# CDR contacts of a nanobody against nitrate reductase

Target, nitrate reductase from Halomonadaceae: MFHDPENRILAWLHADPVRCEALELAERLGLADWCLAAGFVRNLVWDRLHGYAHSTPLNDIDLVYFDPDDDSESRDRDLEGYLNSVSRLPWSVKNQARMHERNGDAPYRSTSDAMTYWVERETAVGVRLDGREACRWCLPSA

Starting nanobody, numbered sequentially along the chain: QVQLVESGGGLVQPGRSLRLSCAASGYTIKGRILAWYRQAPGKQRELVASILNENTIDYADSVKGRFTISRDNGKNTVYLQMNSLKPEDTAVYYCNVGYPEYWGQGTQVTVSS

All structures and all stated effects on binding came from computational prediction; none was measured in a laboratory.

## CDR1 and CDR3 around D78

The first step combined R32S + Y99L. In the parent sequence, R32 in CDR1 formed a salt bridge with target D78 and hydrogen bonds to target S72 and S74. Y99 in CDR3 lay against target R77 and D78, and its backbone hydrogen-bonded to D78. The double mutant underperformed the parent by a wide margin in silico and was dropped. No reliable placement was predicted for either new residue. Serine cannot replace arginine's charge beside D78, which may have contributed, but the two mutations were not separated.

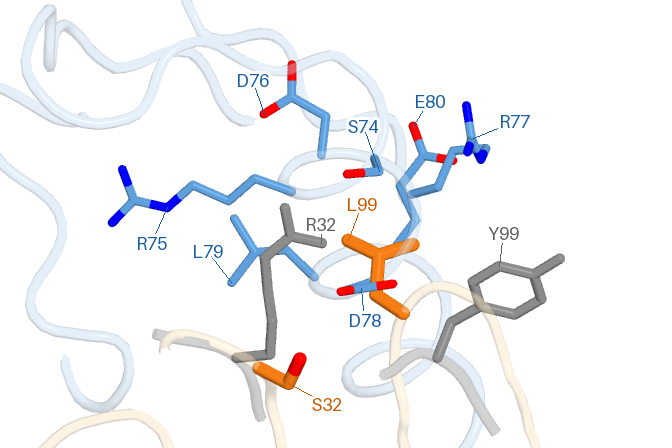
Close-up of R32S and Y99L, the variant laid onto the earlier design's pose, near target S74, R77 and D78; old side chains are gray, new ones orange and target residues blue. Each close-up shows one of several predicted models, with close polar atoms joined by dashes; the text counts only contacts that most of the models share.

## CDR2 and the tip of CDR3

The next step was N55R + G98R. N55 in CDR2 had no steady contact with the target, and G98 in CDR3 only grazed target D78. The pair scored far above the parent in silico and became the new parent sequence. R55 formed a salt bridge with target E27, although it also sat near the like-charged target R132, and R98 rested on target G81. The whole pose shifted: L52 moved from target Y82 to L29 and L79, T56 came to rest on Y82, and D58 lost its salt bridge with target R28. The new charge pairing with E27 probably helped, though the contribution of each mutation is unknown.

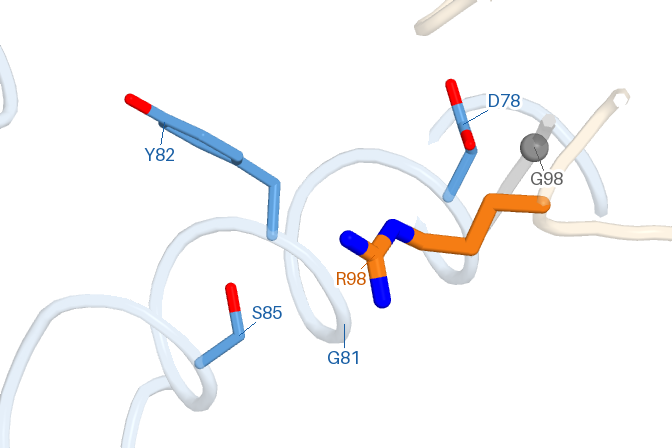
Close-up of G98R near target D78, G81, Y82 and S85.

The third step brought together G31S + R32D + T56N. G31 merely brushed target R75, D78 and L79. R32 now paired with target D70, hydrogen-bonded to S72 and S74, and lay along R75. The T56 side chain hydrogen-bonded to the backbone of target R28 and touched Y82. This triple mutant scored far below the parent, which was retained, and none of the three residues was placed with confidence. D32 would put a negative charge where the arginine had faced target D70, a likely but unisolated cause.

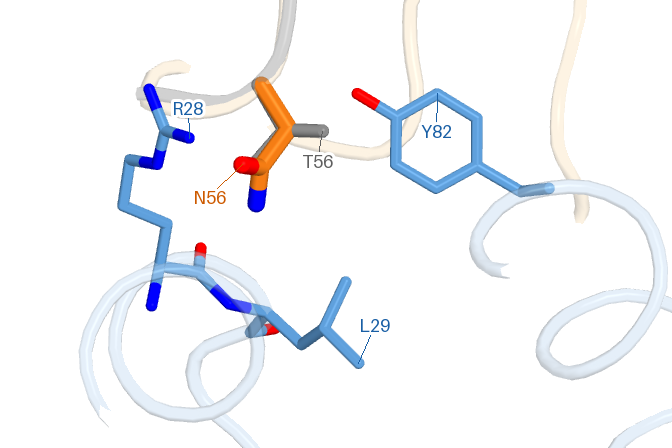
Close-up of T56N, the variant laid onto the earlier design's pose, near target R28, L29 and Y82.

In the fourth step, L52Y + T56V altered two CDR2 residues. L52 packed against target L29 and L79, while T56 made the contacts with R28 and Y82 just described. The double mutant outperformed the parent in silico, by a clear rather than a large margin, and was carried forward. Y52 kept both leucine contacts. V56 gave up the hydrogen bond but packed on R28 as well as Y82, and the existing R98 now reached Y82. Tyrosine's larger aromatic surface may suit this patch, but the contacts alone do not settle why the score rose.

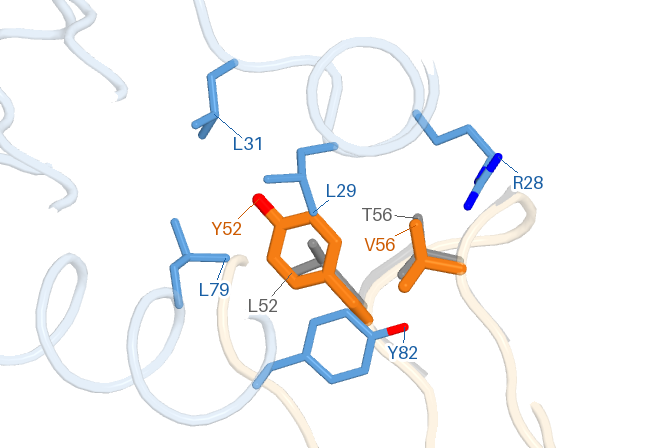
Close-up of L52Y and T56V near target R28, L29, L79 and Y82.

Step five was R55E + Y99W. R55 held its salt bridge with target E27 and packed on R28; Y99 lay against target S74, R77 and D78. The result fell far below the parent and was discarded. W99 preserved all of the tyrosine's packing partners, whereas E55 kept R28 but lost the pairing with E27. A hydrogen bond to the L29 backbone also passed from the side chain of N53 to that of Y52. Placing a negative charge near E27 is a plausible cause, without excluding a cost from tryptophan.

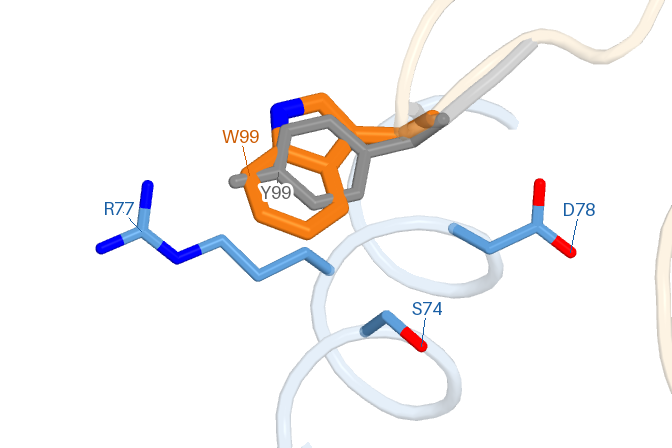
Close-up of Y99W near target S74, R77 and D78.

The sixth step joined R32Y + Y52F + R55Q. R32 paired with target D70, hydrogen-bonded to S72 and packed on R75 and D78, despite the like charge of R75. Y52 rested on target L29 and L79, and R55 bridged to E27 while touching R28. In silico, the variant underperformed substantially, and the parent stood. Y32 hydrogen-bonded to S72 and S74, F52 kept both leucine contacts, and Q55 still touched R28. Both salt bridges had gone, however, and the loss of two positive charges is the likeliest common thread.

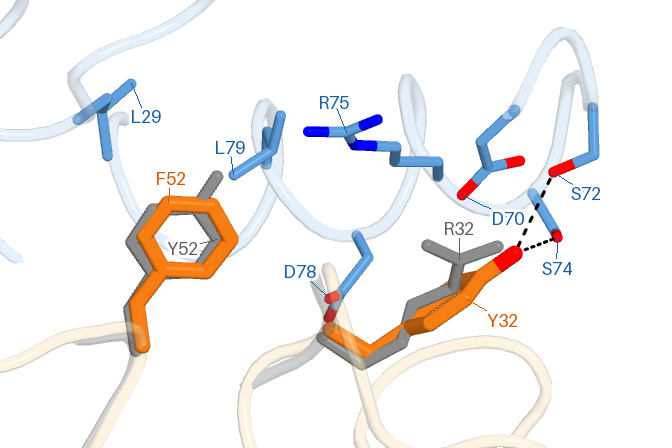
Close-up of R32Y and Y52F near target L29, D70, S74, R75 and L79.

Step seven tested R55W + P100N. R55 had the same E27 and R28 contacts, while P100 in CDR3 only skimmed target S74. The variant scored far below the parent and was not kept. W55 stayed on R28 without the salt bridge, and N100 made no steady contact. Elsewhere, Y99 gained packing on target G81 and Y82, but I33 lost its contacts with D78. Tryptophan's bulk apparently did not compensate for the missing charge, although P100N may also have mattered.

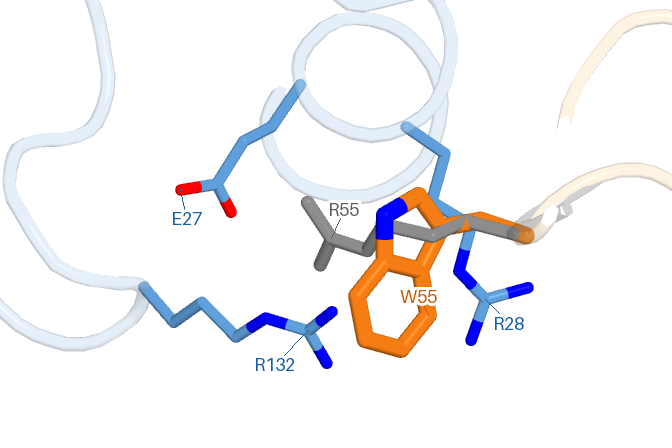
Close-up of R55W near target E27, R28 and R132.

## The hydrophobic floor and the Y82 flank

Step eight combined I33L + R55L + Y99K. I33 in CDR1 packed on target D78, L79 and Y82, and its backbone hydrogen-bonded to D78. R55 paired with E27, and Y99 covered S74, R77 and D78. The triple mutant lagged far behind the parent in silico, which remained in place. None of the new residues had a dependable predicted position. L55 could not form the charge pair with E27, one possible contributor among three.

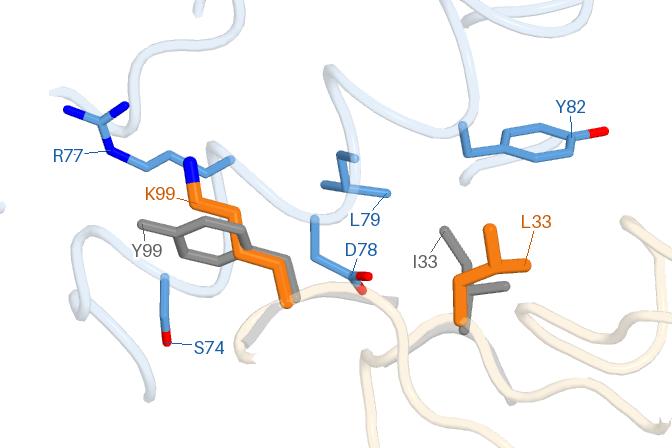
Close-up of I33L and Y99K, the variant laid onto the earlier design's pose, near target S74, R77, D78, L79 and Y82.

The ninth step was R55E + D58I. R55 again bridged to target E27, and D58 at the end of CDR2 hydrogen-bonded to target Y82. This variant scored far below the parent and went no further. I58 packed on target Y82 and V86, while E55 retained only R28. S50 and the backbone of V56 gained hydrogen bonds to Y82, and Y52 packed there too. These additions did not rescue the score; repulsion between E55 and E27 may have outweighed them.

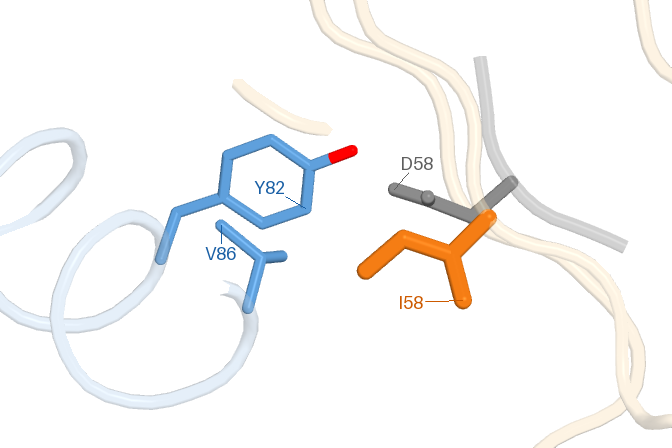
Close-up of D58I near target Y82 and V86.

In step ten, N53R + R55H changed neighbouring parts of CDR2. The N53 side chain hydrogen-bonded to the backbone of target R28 and L29, and R55 paired with E27. The variant underperformed the parent by a large margin and was rejected, with neither new residue confidently placed. Arginine is much larger than asparagine and would bring positive charge towards R28, a tentative explanation that leaves the share of R55H open.

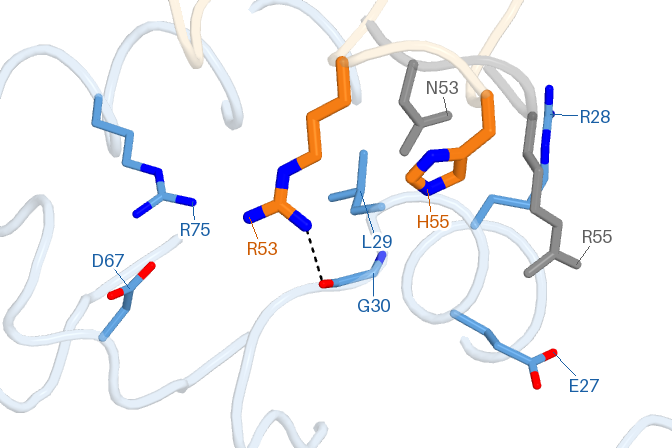
Close-up of N53R and R55H near target E27, R28, L29 and G30.

Step eleven comprised D58I + R98Q. D58 hydrogen-bonded to target Y82, and R98 packed on G81 and Y82. The outcome was far below the parent, so neither mutation was retained. I58 again packed on Y82 and V86, but Q98 only grazed D78, and N53 lost its hydrogen bond to the L29 backbone. New hydrogen bonds from R32 to S74 and from Y99 to R77 did not offset the deficit. Loss of a polar, charged residue at position 58 may have been costly, since extra hydrophobic packing did not help.

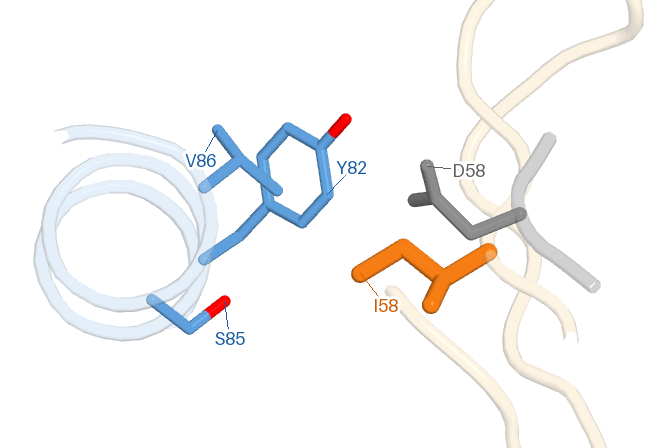
Close-up of D58I near target Y82, S85 and V86.

## CDR1 beside the D69–D70 loop

The twelfth step was R32K + Y99D. R32 bridged to target D70, hydrogen-bonded to S72 and packed on R75 and D78; Y99 lay on S74, R77 and D78. The double mutant scored far below the parent, which was kept. K32 retained only a hydrogen bond to S74. D99 formed a salt bridge with R77 and still packed on D78, while R98 hydrogen-bonded to the G81 backbone. An acidic residue against D78 is unfavourable on charge grounds, which may partly explain the result.

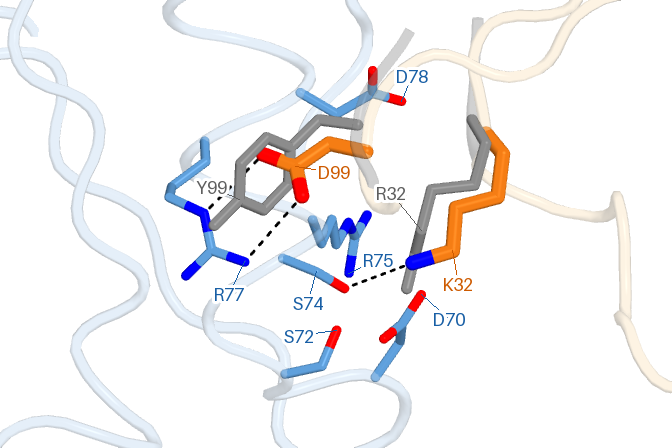
Close-up of R32K and Y99D near target D70, S72, S74, R77 and D78.

Step thirteen united K30R + S50R + R98G. K30 in CDR1 skimmed target D70, S50 had no steady contact, and R98 packed on G81 and Y82. The triple mutant clearly outperformed the parent in silico and replaced it. The R30 side chain paired with D70 and hydrogen-bonded to the D69 backbone, whereas R50 and G98 only grazed Y82. As the pose shifted, Y27 hydrogen-bonded to D78, the G31 backbone to R75, and R32 to S74 in place of its D70 and S72 contacts. R30's pairing with acidic D70 is the most visible gain, though its effect was not isolated.

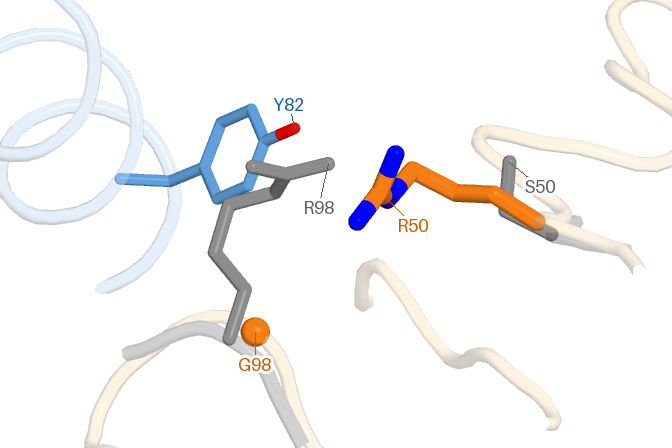
Close-up of S50R and R98G, the old binder laid onto the new pose, near target Y82.

The fourteenth step paired G31M + V56D. The G31 backbone hydrogen-bonded to target R75, and V56 packed on target R28. The variant fell far short of the parent and was set aside. Neither replacement was placed reliably, so the contacts cannot explain the loss; methionine's added bulk at a glycine position is one possibility.

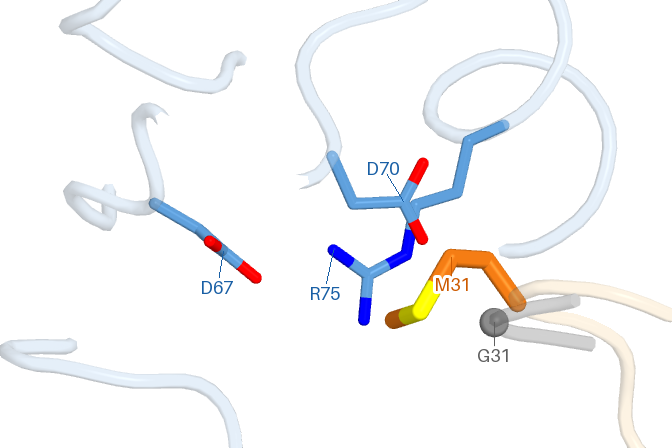
Close-up of G31M, the variant laid onto the earlier design's pose, near target D67, D70 and R75.

Step fifteen was G31E + Y52E. G31 made the same backbone contact, and Y52 now packed on target R28, L29 and Y82. Far below the parent in silico, this variant was also dropped, with no trustworthy position for either glutamate. Replacing an aromatic ring with a charged side chain beside L29 and Y82 probably weakened the predicted packing.

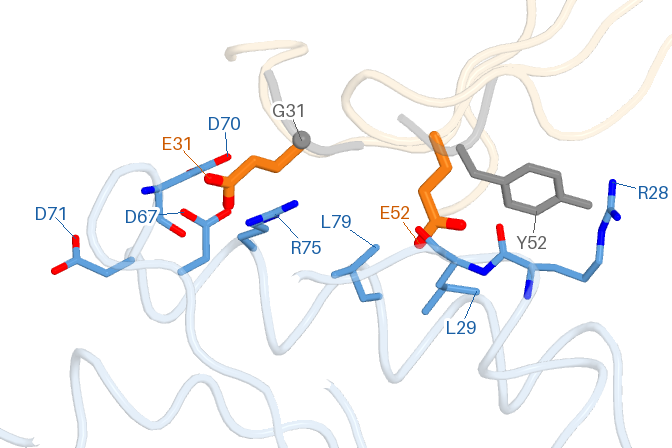
Close-up of G31E and Y52E, the variant laid onto the earlier design's pose, near target R28, L29, D70 and R75.

## The L79–Y82 surface and the G30 loop

Step sixteen introduced I33T + R55Y. I33 packed on target L79 and Y82, and the R55 side chain now hydrogen-bonded to the backbone of target G30. The pair scored far below the parent, which was unchanged, and neither residue was confidently positioned. Threonine is smaller and more polar than isoleucine, a poorer match for L79, though R55Y may have contributed.

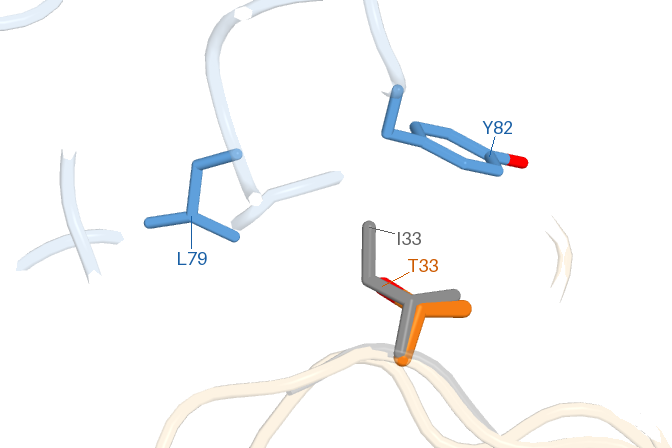
Close-up of I33T, the variant laid onto the earlier design's pose, near target L79 and Y82.

The seventeenth step assembled Y52L + R55G + P100G. Y52 covered R28, L29 and Y82, R55 reached the G30 backbone, and P100 brushed D78. The variant underperformed the parent by a wide margin and was not adopted. L52 touched only Y82, while G55 and G100 made no steady contact. R32 regained its D70 and S72 contacts, but N53 lost its hydrogen bond to the G30 backbone. Less side-chain surface over R28 and L29 is a reasonable explanation.

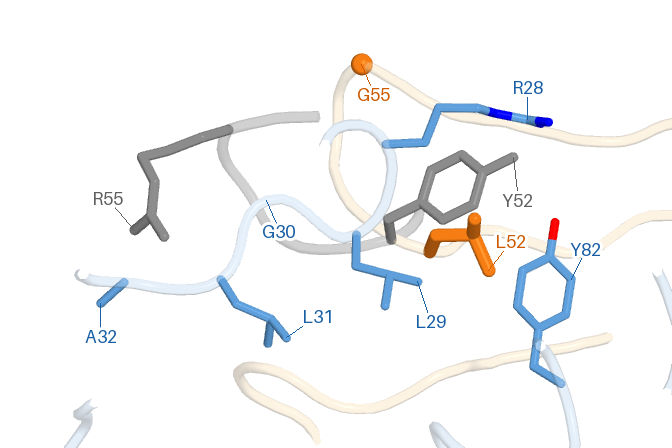
Close-up of Y52L and R55G near target R28, L29, G30 and Y82.

The best design overall was therefore the parent established at step thirteen, which carried K30R, S50R, L52Y, N55R and T56V relative to the start and scored far above it in silico.

Final design: QVQLVESGGGLVQPGRSLRLSCAASGYTIRGRILAWYRQAPGKQRELVARIYNERVIDYADSVKGRFTISRDNGKNTVYLQMNSLKPEDTAVYYCNVGYPEYWGQGTQVTVSS

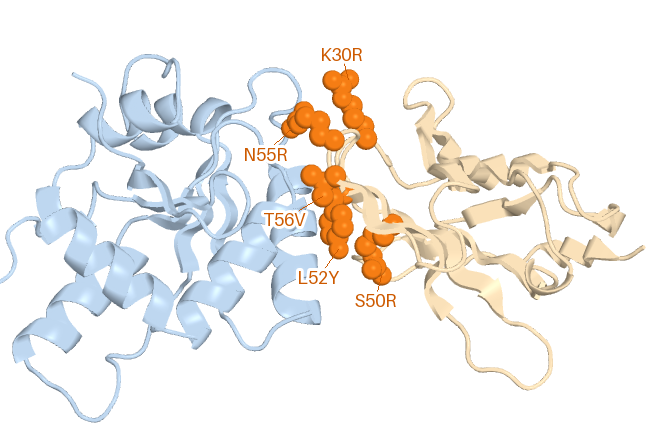
The whole final complex, with the target pale blue, the binder pale orange and the side chains that differ from the start shown as orange spheres.

## What this target wants from a binder

The predictions favored arginine at positions 30 and 32, facing the acidic D69, D70 and D78. At 32, serine, aspartate, tyrosine and even lysine all appeared in much weaker variants, so positive charge alone may not suffice. Arginine was also favored at 55, first beside E27 and later at the G30 backbone; seven different replacements there accompanied large losses, always with other mutations present.

A hydrophobic I33 suited L79 and Y82, and tyrosine at 52 suited R28, L29 and Y82. V56 packed on R28, while N53 reached the backbone of L29 and G30. Y99 was best left as tyrosine, and G31 as glycine. D58 was worth keeping: in the final model it paired with R28, and both variants with isoleucine there scored far lower.

Position 98 gave no clear preference, since both glycine and arginine occurred in improved designs, and R50 made too little contact to explain any benefit. New acidic residues at 31, 32, 52, 55, 56 and 99 are best avoided according to the predictions, with the caution that none was tested alone.